Designing an antibody against a Eubacteriales ACT domain-containing protein

The target is an ACT domain-containing protein from Eubacteriales, whose residues carry no prefix here: MAIRQVSVFVENRPGKLHETLKMIADSGLNIRALSIAETKDFGILRLITSDTPKTIEVLSKESIINTTTVIAAKLEDRVGALCYVLDFLAQAEVNIEYIYAFTASEDFGAYVVIRVDDAQKAEEVLKAHNIPTLCEDDIKDI

The starting antibody Fv has heavy (H:) and light (L:) chains, each numbered sequentially: VH: EVQLVESGGGLIQPGGSLRLSCAASGLTSDGNFMHWVRQAPGKGLEWVSVLFASGSADYADSVKGRFTISRNNSKNTLYLQMNSLRAEDTAIYYCARMGRGELDSWGQGTLVTVSS VL: DIQMTQSPSSVSASVGDRVTITCRASQGDYNDPAWYQQKPGKAPQLLIYATYLLQSGVPPRFSGSGSGTDFTLTITSLQPEDFASYYCQQIDEGLRLTFGGGTKVEIK

Predicted complex (target, then binder):
């Protein structure tokens, strides 16, 4: 099952990113993955946390947010592991929009967050090739 | 509390120009994203424009090139300059603030009528 | 651009009834819509954001749900003050907004 990324639209202003991350920490939420993308007029902070509904509640008080479906796929610790995963998606004609690293501990394993145009198809393809993916319950108690 | 009051609407002939104002109070200094949304008589809501904190803007295709959104920070006032007006621009125009996810504060609207 | 298809365009119901309004997005990206209520002669007001979160002051008889491209606003016990038009709305990564066509709720 896919997971939800929270996207926070951040004005390009000193200290705003720190304020946002501080609100998350003060609420007892752990960041499992993050990425920052920028446009000319604002930044987009992409987050996977330990509690998606609570993240939405906390951040929506002062920030423009949205959520997006993404996939967290397991990577083996060896040369070419990411290409191996991405090759299956490419063969299935699943378009990859962006990728970023999952920041979970070593005990949890290495994962990559992948945004695709068809999350259901991507999950089916990865399952057919025995590539583990995370669901929302998996990220709560890491 | 955020309060938004639009003004400047009225009757104008096609091809004319009009400037709408939105007086704002209660906005934070962080530069909230401000929008104009319109509603033709008996019709639904239509997004018109957004003003970013940087001062740049984006527009619906139907108004791009004819409308300009701007603000005067010393007066806490948002503007919509409407040029080359057409009959299909007839609507109530609302200013709105995007501050907590979506448009959480709206003005009462000002009517623009474009007819011969 | 995201297109939002809202249905029904109108509904006639009695006080106490359950009313369901649906909204379908043409794309699943940034798919957590807001819902607005607009009473006759008044400006719209935010009811629900992020699919299911109630704006402050909104009665608990309103609820939102859905995922992917399909979203629902539900009023579980219609009250006389709920006579209004309702709109769903999404945003894209450029903060451009798209509204559904609206649903007029009429009380019999």

All structures and binding outcomes come from computed models of the complex, not from measurement.

What does aspartate in place of H:Asn32 do, where the asparagine only grazes the target's Glu11? Computed binding stays about level. The aspartate finds no lasting contact, suggesting that this position contributes little, and the starting design is kept.

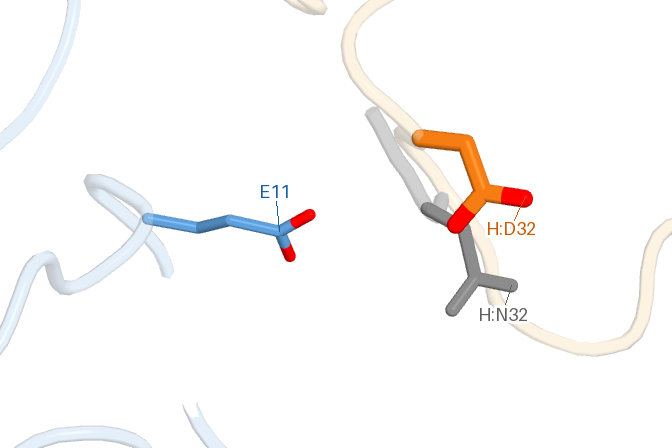
Aspartate in place of H:Asn32 near Glu11, with the old side chain gray, the new one orange and target residues blue. Here and below, any dashes link polar atoms that lie close in one sampled model; a bond that most other predictions lack is treated as absent in the text.

How does asparagine in place of H:Asp30 fare, given the aspartate's salt bridge to the target's Arg13? The prediction hardly moves, and the swap is dropped. The neutral amide loses the bridge and merely brushes Glu11, so this charge pair seems dispensable.

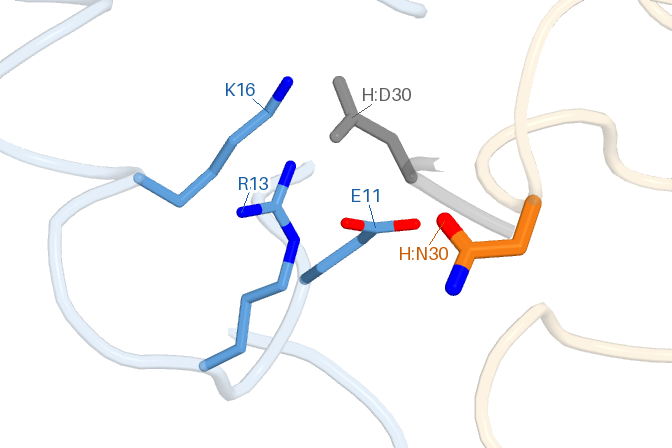
Asparagine in place of H:Asp30, with the target's Glu11, Arg13 and Lys16.

What comes of combining tyrosine in place of H:Phe33, isoleucine in place of H:Phe52 and lysine in place of L:Tyr30? H:Phe33 rests on the target's Ile64, H:Phe52 lies against Asp41 and Phe42, and L:Tyr30 skims Thr67. The mutant roughly ties with the start in the prediction and is set aside. The new tyrosine keeps Ile64, while the isoleucine loses Phe42. The lysine meets Asp117 and makes a backbone hydrogen bond to Thr68, but sits near the similarly charged Arg115. Other contacts come and go, so gains and losses may cancel.

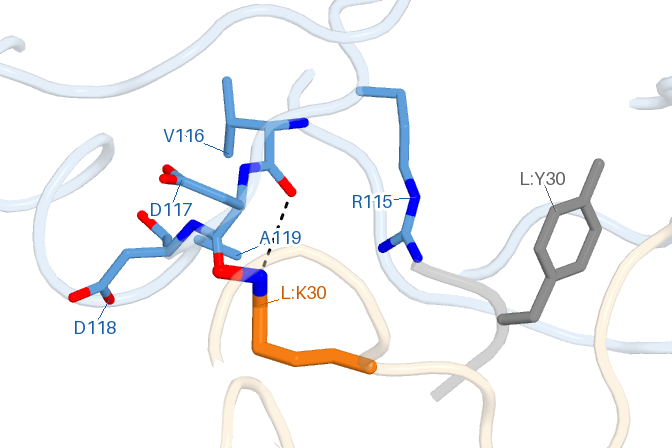
Lysine in place of L:Tyr30 near the target's Arg115 and Asp117, with the old binder overlaid on the new pose.

Does serine in place of H:Gly31, which lightly touches the target's Glu11, make a difference? The modelled interaction is essentially unchanged, so glycine stays. Serine makes only glancing contact with Glu11 and Glu62, probably too little to matter.

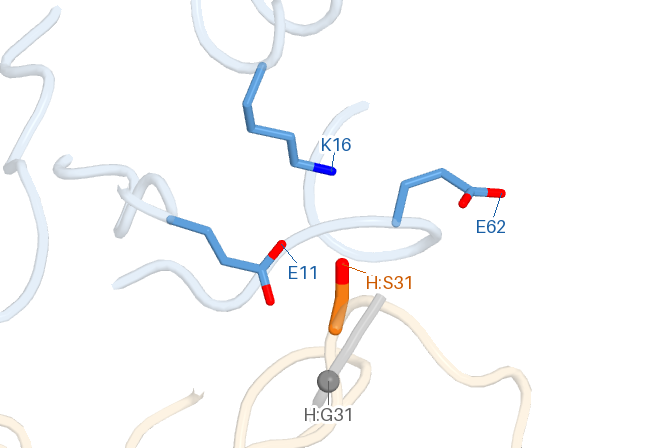
Serine in place of H:Gly31 near the target's Glu11, Lys16 and Glu62, with the old binder overlaid on the new pose.

What about methionine in place of H:Phe33, the ring resting on the target's Ile64? Computed binding holds steady, and the starting design remains. Methionine covers Ile64 too, which suggests that a flexible nonpolar chain serves here about as well as a ring.

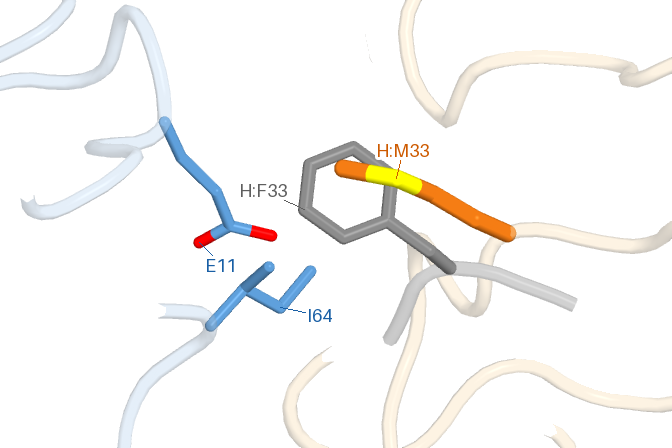
Methionine in place of H:Phe33, with the target's Glu11 and Ile64.

What happens with phenylalanine in place of L:Ile91, a CDR-L3 residue that just reaches the target's Asn66? Computed binding goes up sharply, and this mutant becomes the best design so far. The ring lies against Phe9, Ile64 and Asn66, with a backbone hydrogen bond to Asn66. Nearby, L:Asp29 and L:Asn31 gain backbone hydrogen bonds to Thr68 and Thr67, respectively. The larger, flat side chain probably fills a hydrophobic space over the target's strands that isoleucine leaves open.

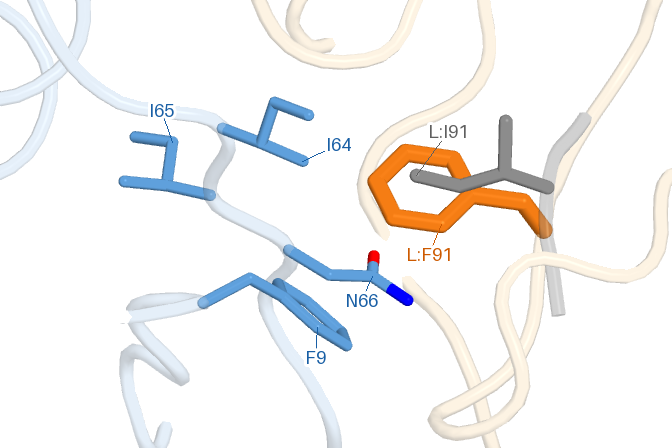
Phenylalanine in place of L:Ile91, with the target's Phe9, Ile64, Ile65 and Asn66.

How does tryptophan in place of L:Phe91 suit that spot against Phe9, Ile64 and Asn66? It is predicted to bind more weakly, so phenylalanine stays. Tryptophan holds on to Asn66 but trades Phe9 and Ile64 for Ile65, and the backbone bond between L:Asn31 and Thr67 disappears. The double ring may be too bulky to settle in the same way.

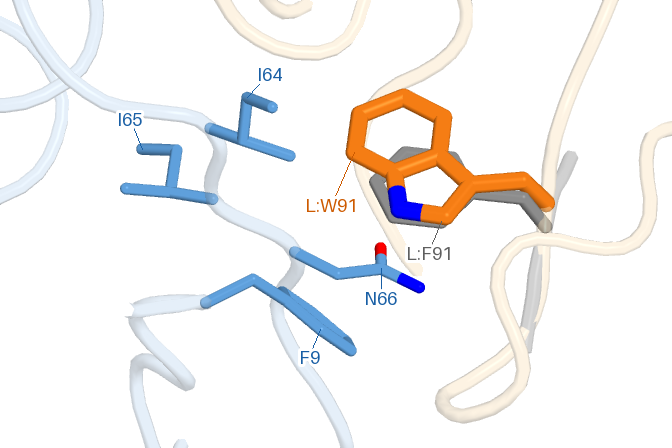
Tryptophan in place of L:Phe91, with the target's Phe9, Ile64, Ile65 and Asn66.

What follows from tyrosine in place of L:Asp29, aspartate in place of L:Tyr30 and glycine in place of L:Asn31, all in CDR-L1? L:Asp29 bonds to the target's Thr68 and pairs with Arg115, though it lies near the negative Glu97. L:Tyr30 leans on Asn66, and L:Asn31 hydrogen-bonds to Thr67 and Thr69. The mutant comes out ahead in the prediction, and all three swaps are carried forward.

The new L:Asp30 forms salt bridges with Arg4 and Arg115 and hydrogen bonds with Thr68 and Thr69. L:Tyr29 hydrogen-bonds to Asn66, while the glycine makes little contact. A carboxylate seems well placed among these arginines and threonine hydroxyls, although the gain cannot be assigned to any one swap.

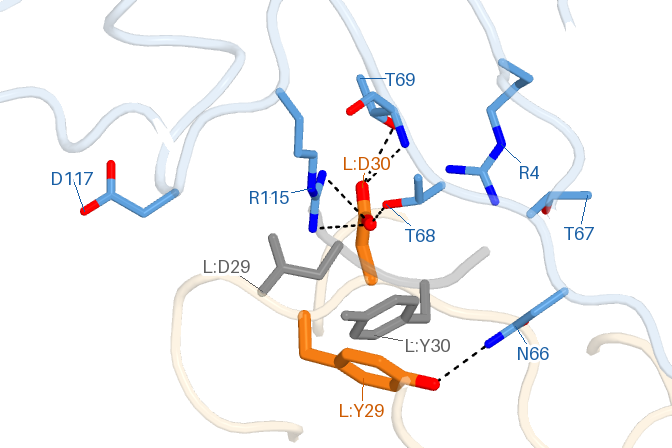
Aspartate in place of L:Tyr30 and tyrosine in place of L:Asp29, with target residues including Arg4, Asn66, Thr68, Thr69 and Arg115.

What is the effect of lysine in place of H:Phe33, threonine in place of L:Asp30 and leucine in place of L:Phe91? Both rings touch the target's Ile64, L:Phe91 also meets Phe9 and Asn66, and the aspartate bridges Arg4 and Arg115. The modelled interaction gets much weaker, and the mutant is discarded. Lysine still reaches Ile64, but leucine does not, and threonine keeps Thr69 without the salt bridges. H:Asp30 also loses its bridges to Arg13 and Lys16. Lost charge pairing and thinner packing are both plausible causes, and this mutant cannot separate them.

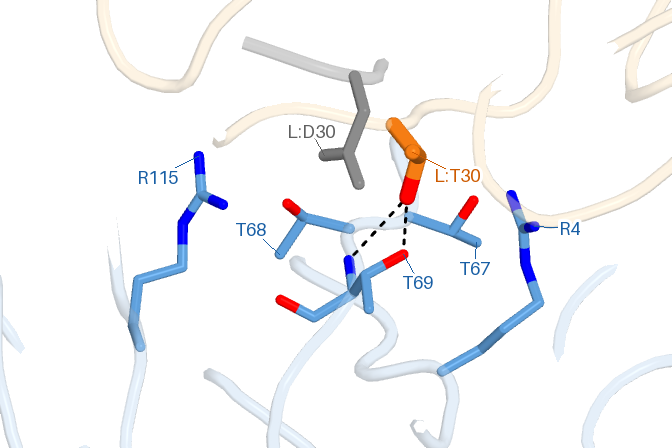
Threonine in place of L:Asp30, with the target's Arg4, Thr67, Thr68, Thr69 and Arg115.

How does the complex respond to proline in place of H:Ser54, which hydrogen-bonds to the target's Asp41? Predicted binding is much the same, and serine is retained. Proline lacks the hydroxyl and makes no persistent contact, so this bond to a target loop appears to count for little.

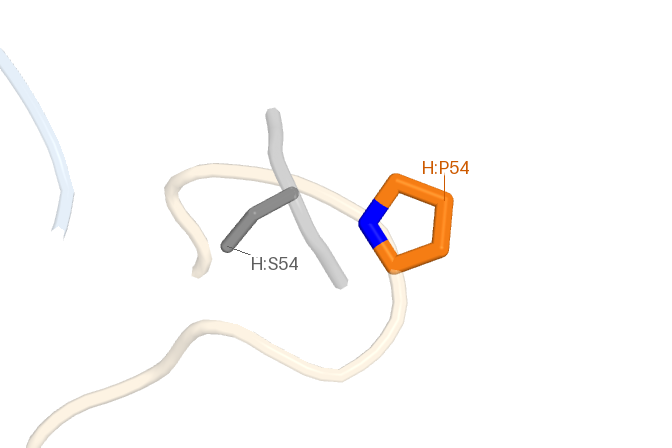
Proline in place of H:Ser54, with the old binder overlaid on the new pose and no target residue near enough to draw.

What does leucine in place of L:Asp32 bring, where the aspartate has a salt bridge to the target's Arg4 and hydrogen bonds to Asn66 and Thr67? The swap is predicted to stabilize the complex and joins the best design so far. Leucine keeps the backbone bond to Asn66 and nestles against Ile65, Asn66, Thr67 and the helix residue Ile56. Covering those isoleucines probably outweighs the lost polar contacts, especially as L:Asp30 still pairs with Arg4.

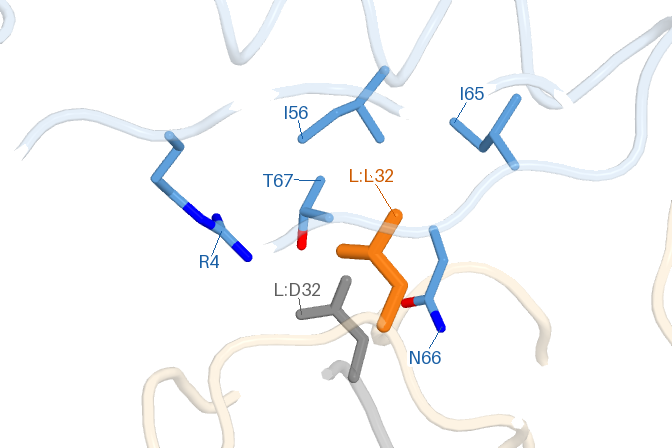
Leucine in place of L:Asp32, with the target's Arg4, Ile56, Ile65, Asn66 and Thr67.

What about aspartate in place of L:Tyr29, restoring the original residue where the tyrosine now has no stable target contact? Computed binding goes down, so tyrosine stays. The aspartate gains a hydrogen bond to Thr68 and a salt bridge to Arg115, but L:Asp30 loses its backbone bond to Arg4, and heavy-chain packing against Arg13 and Phe42 is reduced. The new attraction may shift the antibody at the expense of its fit elsewhere.

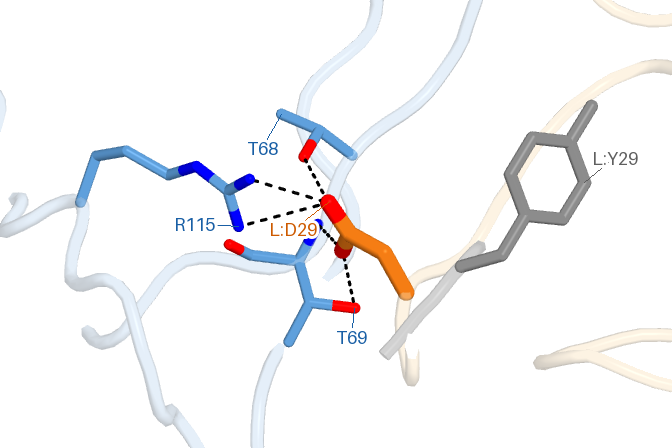
Aspartate in place of L:Tyr29, with the target's Thr68, Thr69 and Arg115.

Where do tyrosine in place of H:Phe33, threonine in place of H:Ser54 and asparagine in place of L:Glu93 lead? The phenylalanine touches the target's Phe42 and Ile64, the serine bonds to Asp41, and the glutamate lies along Phe9 and Ile44 while pairing with Arg46. The prediction is about even, and none of the swaps is kept. Tyrosine retains Ile64, threonine Asp41 and asparagine Ile44. The Arg46 bridge may be inessential, unless threonine's added packing against Asp41 masks its loss.

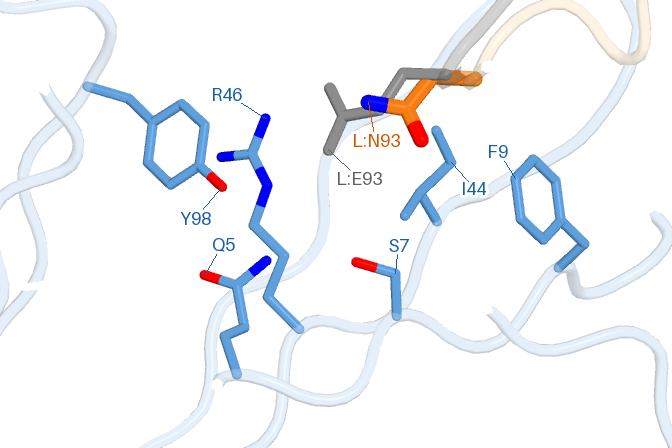
Asparagine in place of L:Glu93, with target residues including Phe9, Ile44 and Arg46.

What happens with asparagine in place of L:Gly31, a reversion where glycine only skirts the target's Arg4, Asn66 and Thr67? The mutant comes out far behind in the prediction, and glycine remains. Asparagine also makes only faint contact, while L:Asp30 loses its backbone bond to Arg4 and H:Phe33 leaves Phe42. The contacts do not fully explain so large a drop. Glycine may permit a backbone shape that the loop needs with its present neighbours.

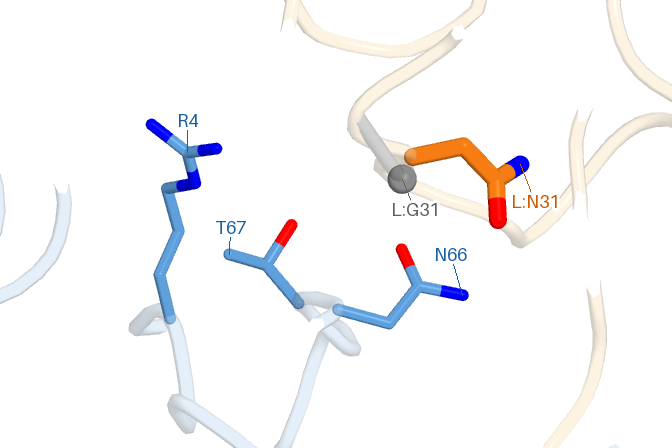
Asparagine in place of L:Gly31, with the target's Arg4, Asn66 and Thr67.

How do alanine in place of H:Gly99, serine in place of L:Asp30 and valine in place of L:Phe91 fare together? The glycine grazes the target's Ile64, the aspartate engages Arg4, Thr67 and Thr69, and the ring covers Phe9, Ile64 and Asn66. The combination is predicted to destabilize the complex greatly and is dropped. Alanine still only grazes Ile64, serine keeps just the Thr69 hydrogen bond, and valine just the backbone bond to Asn66. Losing the charge and the ring is the likely cost, though no swap is isolated here.

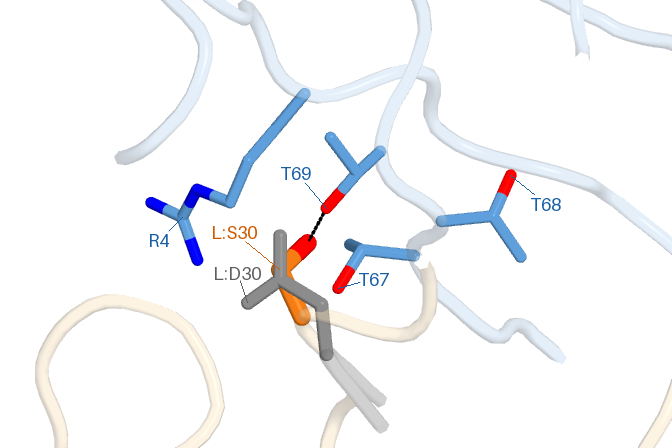
Serine in place of L:Asp30, with the target's Arg4, Thr67, Thr68 and Thr69.

The best design overall carries L:Tyr29, L:Asp30, L:Gly31, L:Leu32 and L:Phe91 with an unchanged heavy chain, and is predicted to bind far more tightly than the start: VH: EVQLVESGGGLIQPGGSLRLSCAASGLTSDGNFMHWVRQAPGKGLEWVSVLFASGSADYADSVKGRFTISRNNSKNTLYLQMNSLRAEDTAIYYCARMGRGELDSWGQGTLVTVSS VL: DIQMTQSPSSVSASVGDRVTITCRASQGYDGLPAWYQQKPGKAPQLLIYATYLLQSGVPPRFSGSGSGTDFTLTITSLQPEDFASYYCQQFDEGLRLTFGGGTKVEIK

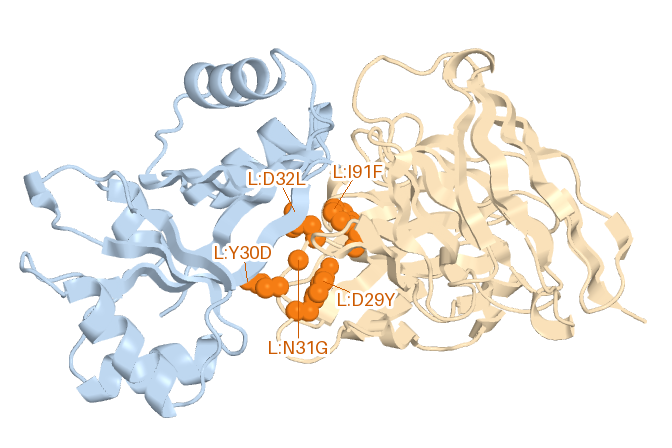
The final complex, with the target pale blue, the binder pale orange and side chains that differ from the start as orange spheres.

The predictions favor a light chain fitted closely to the target's strands. The clearest preferences are phenylalanine at L:91, over Phe9 and Ile64, and nonpolar leucine at L:32, against Ile56 and Ile65. Between the options tried, they favor glycine at L:31 and tyrosine at L:29, despite little direct contact. Aspartate at L:30, facing Arg4 and Thr69, also appears valuable, though its evidence comes only from combined swaps.

The heavy chain covers the target's Asp41, Phe42 and Ile64 and looks more tolerant, accepting methionine at H:33, proline at H:54 and asparagine at H:30 with little predicted change. The models argue against tryptophan or isoleucine at L:91, against returning to aspartate at L:29 or asparagine at L:31 in the remodelled loop, and against combinations that remove both the L:30 charge and the L:91 ring.